# An antibody Fv against the charged strands and loop of an N-acetyltransferase

The site on this Microbacteriaceae N-acetyltransferase posed a problem of mixed charge. Acidic side chains lay just ahead of a run of arginines and a lysine, with nonpolar strand residues nearby, so a charge that suited one neighbor could repel the next. All structures and effects reported here were computed, and none was measured.

Target: MSTMIRNEPGQNRYTIALDDQVAGFADYRLEGSRIVFTRTEVDPRRRKAGLAGALVEYALDDVRTSSALTVVPQCTFVAHFIDAHPDYQELVDRG

Starting Fv: VH: EVQLEESGGGLVTPGGSLRLSCAASGYSIKDDFMSWVRQTPEKRLEWVAFISFDGSDTSYPDTVKGRFTISRDDAKNTLYLQMSSLQSEDTAMYYCTRWSDKGYDYWGRGTTLTVSS VL: QAVVTQESALTTSPGETVTLTCRSSTGAITEGDDVNWVQEKPDHLFTGLIGAENNRAAGVPVRFSGSLIGGKAALTITGAQTEDEAIYFCALEIDKITVFGGGTKLTVL

The predicted pose of the binder on its target:
């Protein structure tokens, strides 16, 4: 079983795929120097596999290393993830 | 206002086929995970079909696998359930539903299927 | 094969707090599990109440809350009202299938 997470900037979303089947996404909107995470959806049959956590972790790491963007966690899941992983709070405080 | 409206139910003899439709209005089903759920005459809820947001993945319980096919037409904002080889046990009220982080939060009013000789 | 068990019936009074439970035959329900709560009122009116991480659906009163108690999922109605008289179903996502409980008929007298 292979997991692939990637940014799809043409669709303004990060996607997670299992064995080449897309199983979820994290939507964002770019607003100047801000990236606003608006919606996170994963295959409900796969929620115990930690897909949403892996997807958001990858997305936040990508924002940290590949940009100077400030994260706005409008999506409830992303906000909860940051609360549970305080090292990512610096991305909210960036600006 | 969000609405899901099922249609296509009716009376069918055993072995027959029928297609249910679910038209959405007030929002787009694009990017939603969608399901069909039925309520039996005994008032039990049973999940009968699931389709992923892009249609690439579908699933069914063993009781209907091979007989039921879920599909979606996002351009028409419509979900479908094609049913074949119908038997009396398939008699139920059929609902289309949306699944989100808020659960099964959108439900239609249902359409009745009766399988009787 | 998984069975989801709920109380068949509960009775409460207006203003009281009542808790409905949902148990899985496959083991304790934990924080990573996706538990959904659905309300059925007369004439086949289904309304989603609670979803993943106990998120309330839009328009659902704050008196409805979800939680985990002793390895079971719980729906608590704090200050029940007469319009809360309904059948409540929980749903669990187990191994790529949705399993509904048998429903709890809540009477508010």
């Amino acid at each position: 079983m292979s997991t692939m997470i990637r940014n799809e900037p043409g669709q303004n979303r990060y996607t997670i795929a299992l064995d080449d089947q897309v199983a979820g996404f994290a939507d964002y909107r770019l607003e100047g120097s801000r990236i606003v995470f608006t919606r996170t959806e994963v295959d409900p049959r796969r929620r115990k596999a930690g897909l949403a956590g892996a997807l958001v972790e990858y997305a936040l790491d990508d924002v940290r290393t590949s940009s100077a963007l400030t994260v706005v966690p409008q999506c409830t899941f992303v906000a909860h993830f940051i609360d549970a992983h305080p090292d990512y709070q610096e991305l909210v405080d960036r600006g | 206002e969000v609405q899901l409206e099922e249609s296509g139910g009716g009376l069918v003899t055993p072995g027959g086929s029928l297609r249910l439709s679910c038209a959405a209005s007030g929002y787009s089903i694009k990017d939603d995970f969608m399901s069909w759920v039925r309520q039996t005459p005994e008032k039990r809820l049973e999940w009968v079909a699931f389709i992923s947001f892009d249609g690439s993945d579908t699933s069914y319980p063993d009781t209907v696998k091979g007989r039921f096919t879920i599909s979606r037409d996002d351009a028409k904002n419509t979900l479908y359930l094609q049913m074949s080889s119908l038997q009396s046990e398939d008699t139920a009220m059929y609902y289309c539903t949306r699944w989100s982080d808020k659960g099964y939060d959108y439900w239609g009013r249902g359409t009745t299927l009766t399988v009787s000789s | 094969q998984a069975v989801v068990t709920q109380e068949s019936a509960l009775t409460t009074s207006p203003g009281e707090t009542v808790t409905l439970t949902c148990r899985s035959s496959t083991g304790a329900i934990t924080e990573g599990d996706d538990v959904n709560w659905v309300q059925e009122k007369p004439d086949h009116l289904f309304t989603g109440l609670i979803g993943a991480e106990n998120n309330r659906a839009a328009g659902v009163p704050v008196r409805f809350s979800g939680s985990l108690i002793g390895g079971k999922a719980a729906l608590t109605i704090t200050g029940a009202q007469t319009e809360d008289e309904a059948i409540y179903f929980c749903a669990l996502e187990i191994d790529k299938i949705t399993v509904f409980g048998g429903g709890t008929k809540l009477t508010v007298l």

Binder residues carry H: for the heavy chain or L: for the light chain, and target residues have no prefix. Numbering is sequential along each chain. Each design was built from, and compared with, the current lead, initially the starting Fv.

## The heavy-chain loops and CDR-L3

Design 1 changed F to T at position H:33 and E to R at L:93. As a result, much of the predicted affinity was lost. H:F33 had lain against target residues E41 through P44, while L:E93 only grazed P44. The variant could not be placed reliably, leaving the role of each change unresolved.

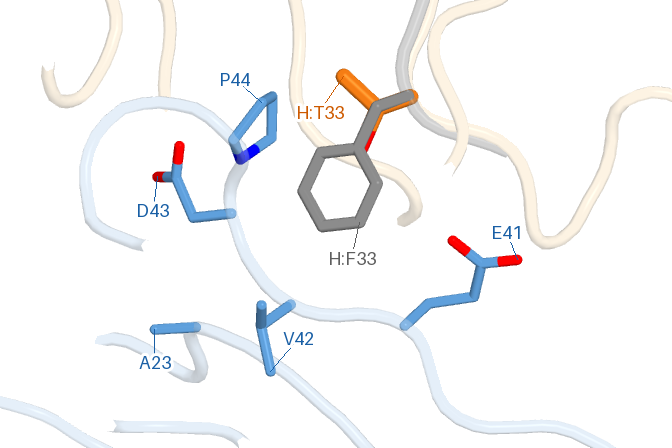
F to T at H:33, overlaid on the earlier pose beside E41 to P44, with the old side chain gray, the new one orange and target residues blue. Only one of the repeated predictions is pictured each time, with dashes for its possible hydrogen bonds; the description keeps to bonds found in a majority of the models.

Design 2 changed D to N at H:101 and E to V at L:93. With these applied, binding was presumably enhanced, and this became the current lead. H:D101 in CDR-H3 had sat near the like-charged E41, whereas asparagine hydrogen-bonded to the T40 backbone and made a backbone hydrogen bond with E41. L:V93 only brushed P44 and R45. Relief of repulsion was plausible, though neither change was isolated.

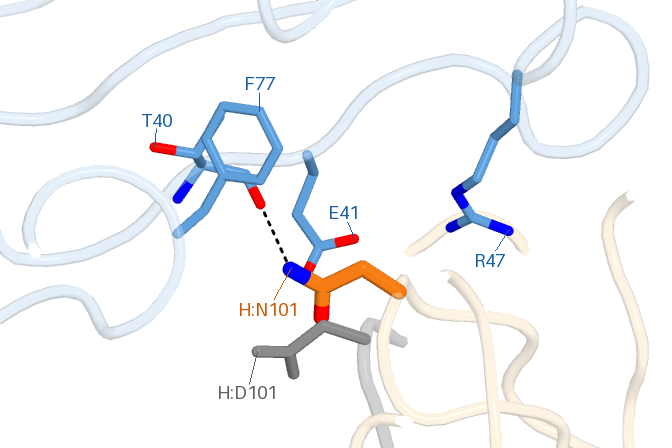
D to N at H:101, with T40, E41, R47 and F77.

Design 3 changed D to Y at H:31 and F to V at H:53. The target was predicted to be bound far worse than by the current lead. H:D31 had formed a salt bridge with R13 and touched F25, while H:F53 rested on V22 and F25. No trustworthy pose emerged, and either substitution could have been responsible.

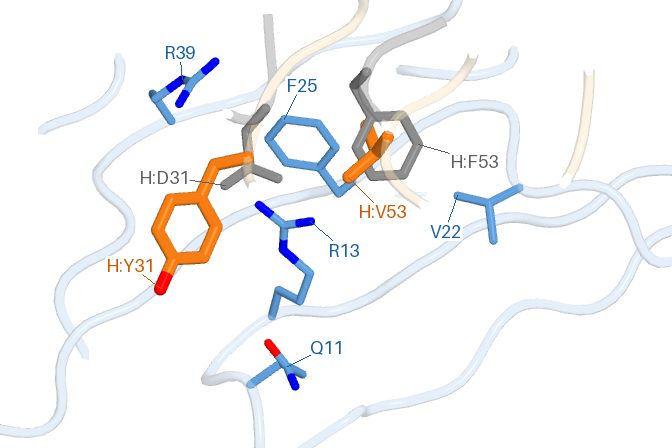
D to Y at H:31 and F to V at H:53, with R13, V22, F25 and R39.

Design 4 changed K to T at L:96. This was likely beneficial for binding, and it became the current lead. The CDR-L3 lysine had placed a positive charge near R46. Threonine made only faint contact with R45, and H:N101 lost its backbone hydrogen bond with E41, so the gain probably came from removing repulsion.

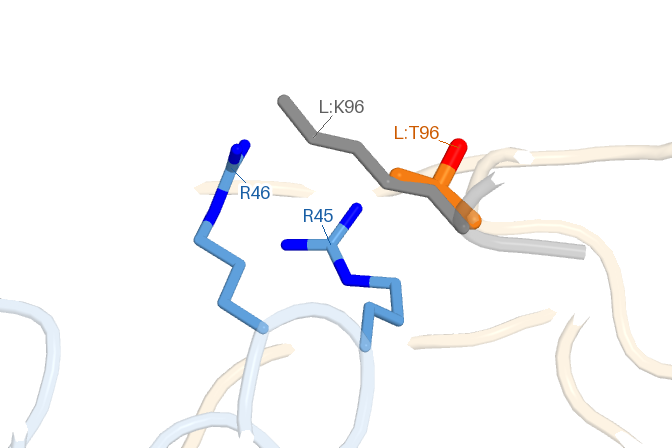
K to T at L:96, with R45 and R46.

## Around P44 and the arginines

Design 5 changed S to G at H:100 and D to N at L:34. Modelled binding was enhanced, and both changes entered the current lead. H:100 was peripheral before and after. In CDR-L1, L:N34 still lay against R47 but exchanged the aspartate's salt bridge with it for a hydrogen bond to the P44 backbone. That salt bridge thus appeared dispensable, although the credit could not be divided.

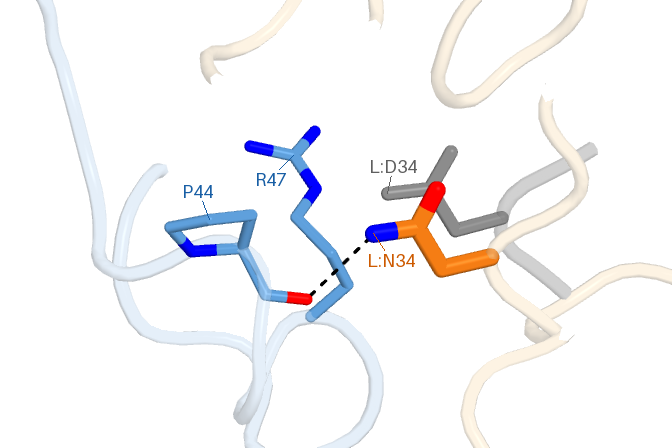
D to N at L:34, with P44 and R47.

Design 6 changed W to F at H:99. In this binder, the change did not appreciably alter predicted binding, and the current lead stood. Tryptophan had covered P44 and R45, while the smaller ring kept only P44. The extra reach to R45 seemed to matter little.

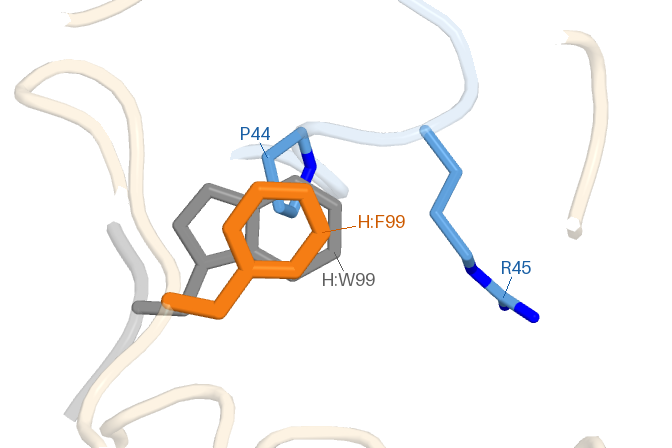
W to F at H:99, with P44 and R45.

Design 7 changed D to Y at H:57 and G to S at H:100. Computed affinity was, to a close approximation, neither gained nor lost, and neither change was kept. H:D57 had formed salt bridges with R45 and R46 but sat near the acidic D43. Tyrosine kept the contact with Q21 and hydrogen-bonded to D43, perhaps offsetting the lost bridges. H:S100 scarcely reached E41.

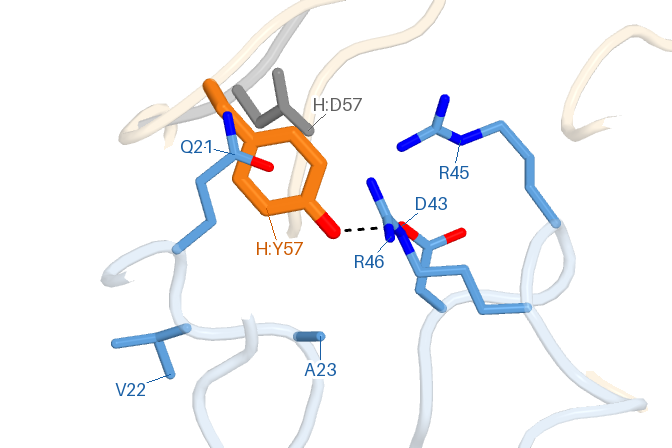
D to Y at H:57, with Q21, D43, R45 and R46.

Design 8 changed S to Y at H:59. With this applied, binding was presumably reduced. The serine in CDR-H2 had hydrogen-bonded to R45, whereas tyrosine simply leaned against it. Even with a new contact between L:E53 and R47, bulk seemed a poor substitute for a well-placed hydroxyl.

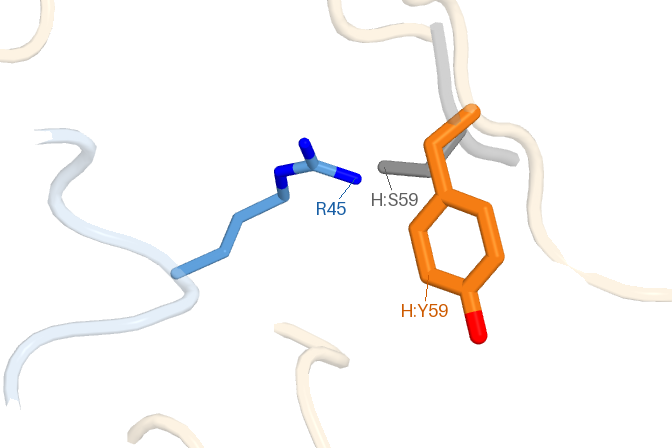
S to Y at H:59, with R45.

## The strand face and its neighbors

Design 9 changed F to K at H:53 and V to Y at L:93. The target was expected to be bound much worse than by the current lead. The variant put a charge where phenylalanine had met the nonpolar V22 and F25, and a large ring where valine had come to rest on R45. Without a dependable pose, neither could be singled out.

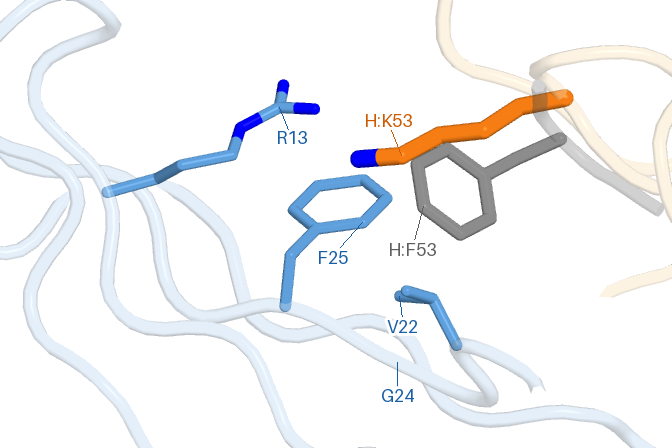
F to K at H:53, overlaid on the earlier pose, with V22, G24 and F25.

Design 10 changed F to M at H:53. This was likely detrimental relative to the current lead. Methionine still touched V22 and F25 and added G24, while H:N101 regained its backbone hydrogen bond with E41. The contacts did not explain the decline, but a rigid aromatic ring may have fitted this patch better than a flexible chain.

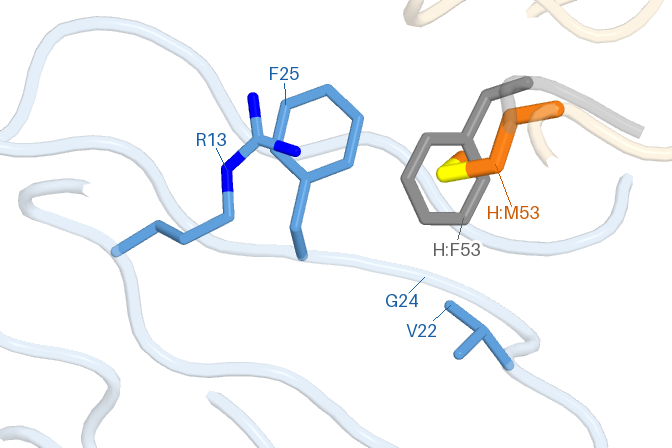
F to M at H:53, with V22, G24 and F25.

Design 11 changed D to Y at H:54 and D to L at H:57. Modelled binding was greatly reduced. H:D54 had hardly touched V22, and its replacement hydrogen-bonded to Q11 and R13. Leucine kept the Q21 contact but lost the salt bridges to R45 and R46 and, unlike H:Y57 earlier, offered D43 no hydrogen bond. That uncompensated loss may have hurt, though H:Y54 could have contributed.

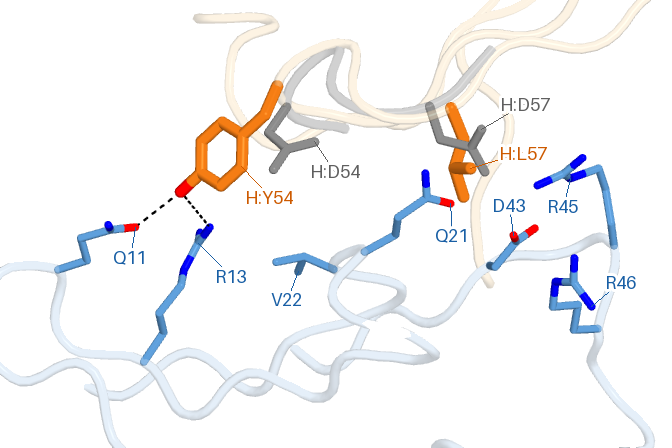
D to Y at H:54 and D to L at H:57, with Q11, R13, Q21, D43, R45 and R46.

Design 12 changed F to S at H:33. In this binder, the change sharply reduced predicted binding. Of the stretch from E41 to P44 that phenylalanine had covered, serine reached only P44. New contacts from H:F53 to A23 and G24 did not compensate. This CDR-H1 position apparently needed a broad side chain, consistent with the threonine result in design 1.

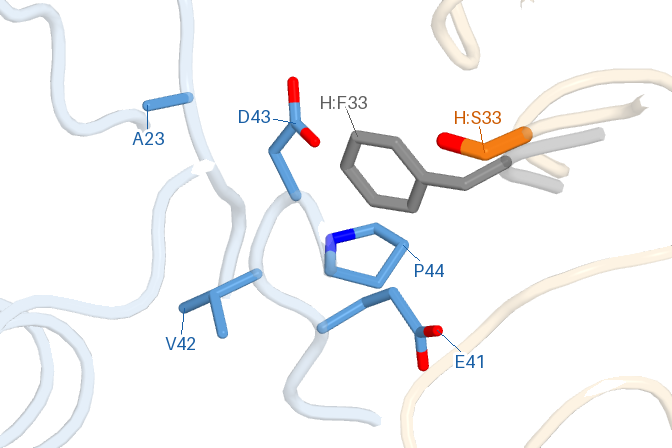
F to S at H:33, with A23 and E41 to P44.

Design 13 changed S to R at H:56 and S to Y at H:59. As a result, some predicted affinity was lost. H:56 only skimmed Q21 with either residue, while H:Y59 again replaced the hydrogen bond to R45 with packing. Design 8 suggested that the tyrosine could account for the decline by itself.

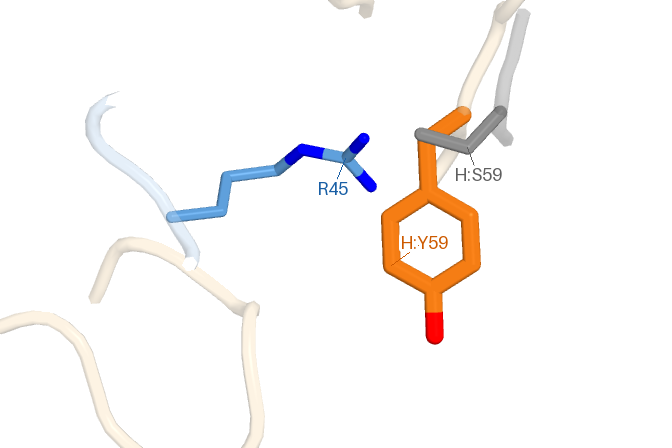
S to Y at H:59, with R45.

## CDR-H1 and the light-chain rim

Design 14 changed D to Y at H:31 and A to P at L:52. With these applied, binding was presumably far weaker. Tyrosine removed the charge that paired with R13, and proline may have distorted CDR-L2 where alanine had touched R47. No reliable pose was found. Both designs containing H:Y31 fared poorly, but each carried another change.

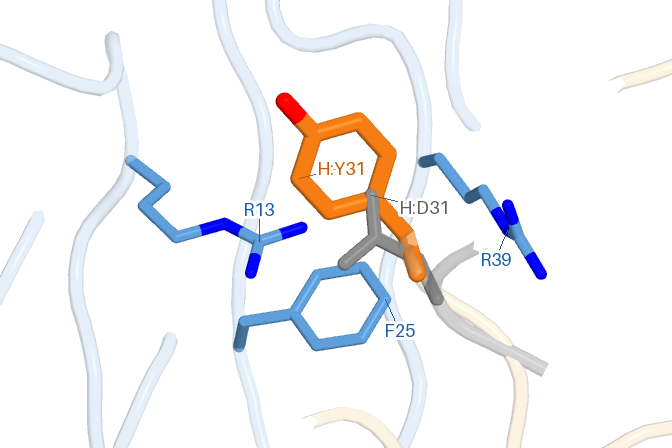
D to Y at H:31, with R13, F25 and R39.

Design 15 changed F to Y at H:33 and N to D at H:101. The target was predicted to be bound about as well as by the current lead, which was retained. Tyrosine covered V42 through P44 but no longer E41. H:D101 gave up hydrogen bonds to the T40 backbone and R47 and again faced the charge of E41, while H:S56 gained a hydrogen bond to Q21. Either the effects cancelled, or asparagine mattered less here than design 2 had suggested.

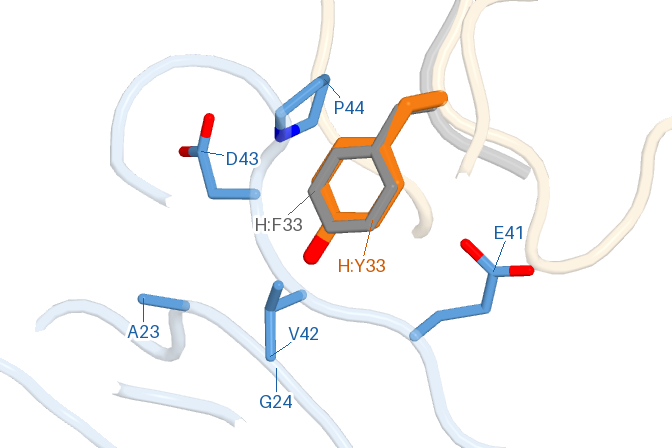
F to Y at H:33, with A23, G24 and E41 to P44.

Design 16 changed N to E at L:55 and T to E at L:96. The pair was likely beneficial, and it became the current lead. L:55, previously without a stable partner, hydrogen-bonded to H80 on a target helix. Threonine at L:96 had touched R45, whereas glutamate lay along both R45 and R46 and formed a salt bridge with R46. H:N101 also recovered its backbone hydrogen bond with E41. The progression from lysine through threonine to glutamate fitted charge complementarity, though L:E55 may have shared the credit.

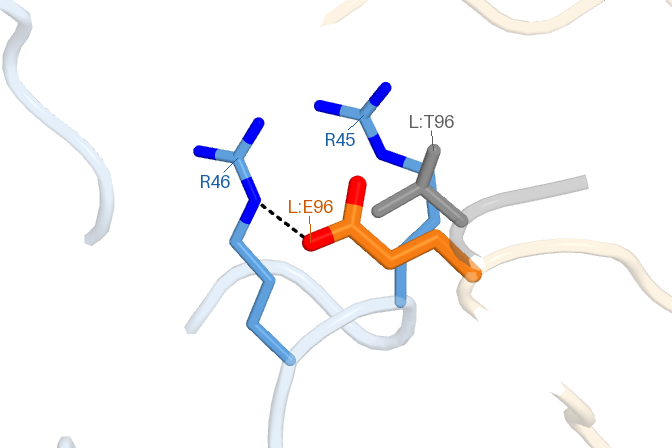
T to E at L:96, with R45 and R46.

Design 17 changed F to W at H:33. Computed binding was reduced. Tryptophan kept the contacts from E41 to P44 and extended to A23 and F25, but H:D31 lost its backbone hydrogen bond with R39. The larger ring may have nudged CDR-H1 out of position.

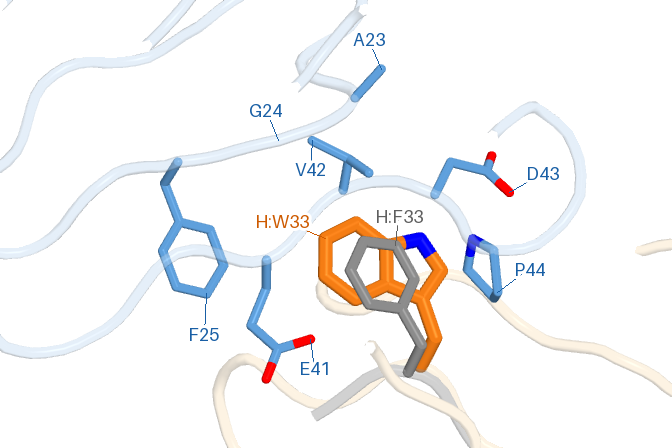
F to W at H:33, with A23, F25 and E41 to P44.

## The whole interface

Design 16 was the best overall, with a confidently modelled interface and far better predicted binding than the starting Fv. It carried H:G100, H:N101, L:N34, L:E55, L:V93 and L:E96.

Final Fv: VH: EVQLEESGGGLVTPGGSLRLSCAASGYSIKDDFMSWVRQTPEKRLEWVAFISFDGSDTSYPDTVKGRFTISRDDAKNTLYLQMSSLQSEDTAMYYCTRWGNKGYDYWGRGTTLTVSS VL: QAVVTQESALTTSPGETVTLTCRSSTGAITEGDNVNWVQEKPDHLFTGLIGAENERAAGVPVRFSGSLIGGKAALTITGAQTEDEAIYFCALVIDEITVFGGGTKLTVL

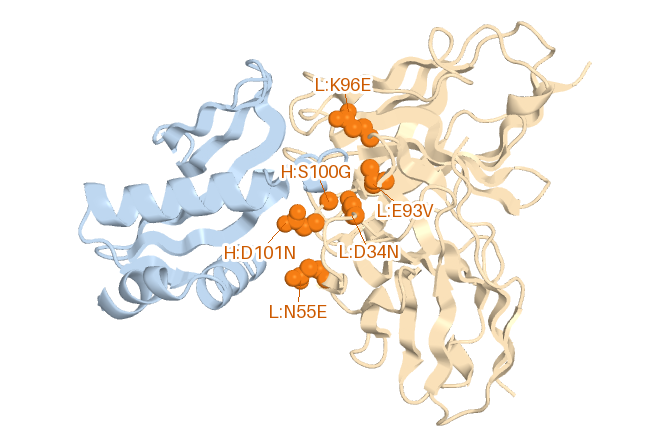
The final complex, with the target pale blue, the binder pale orange and side chains that differ from the start as orange spheres.

The predictions favored phenylalanine at H:33 across E41 to P44 and at H:53 on V22 and F25. Tyrosine at H:33 and phenylalanine at H:99 appeared tolerable. Acids faced the basic residues: H:D31 at R13, H:D32 at R39, H:D57 at R45 and R46, L:D33 at K48 and L:E96 at R46, although not all were tested. Neutral polar groups suited other places, with H:S59 bonding to R45 and, on evidence from paired changes, H:N101 and L:N34 bonding to the target backbone and L:V93 offering a small nonpolar contact nearby. L:E55 extended the interface to H80.

The models argued against a positive charge at L:96, a small residue or tryptophan at H:33, methionine at H:53 and tyrosine at H:59. Less certainly, they disfavored removing the acid at H:31 or leaving H:57 without a polar group. Matched charge and side-chain size seemed to count for more than added contact.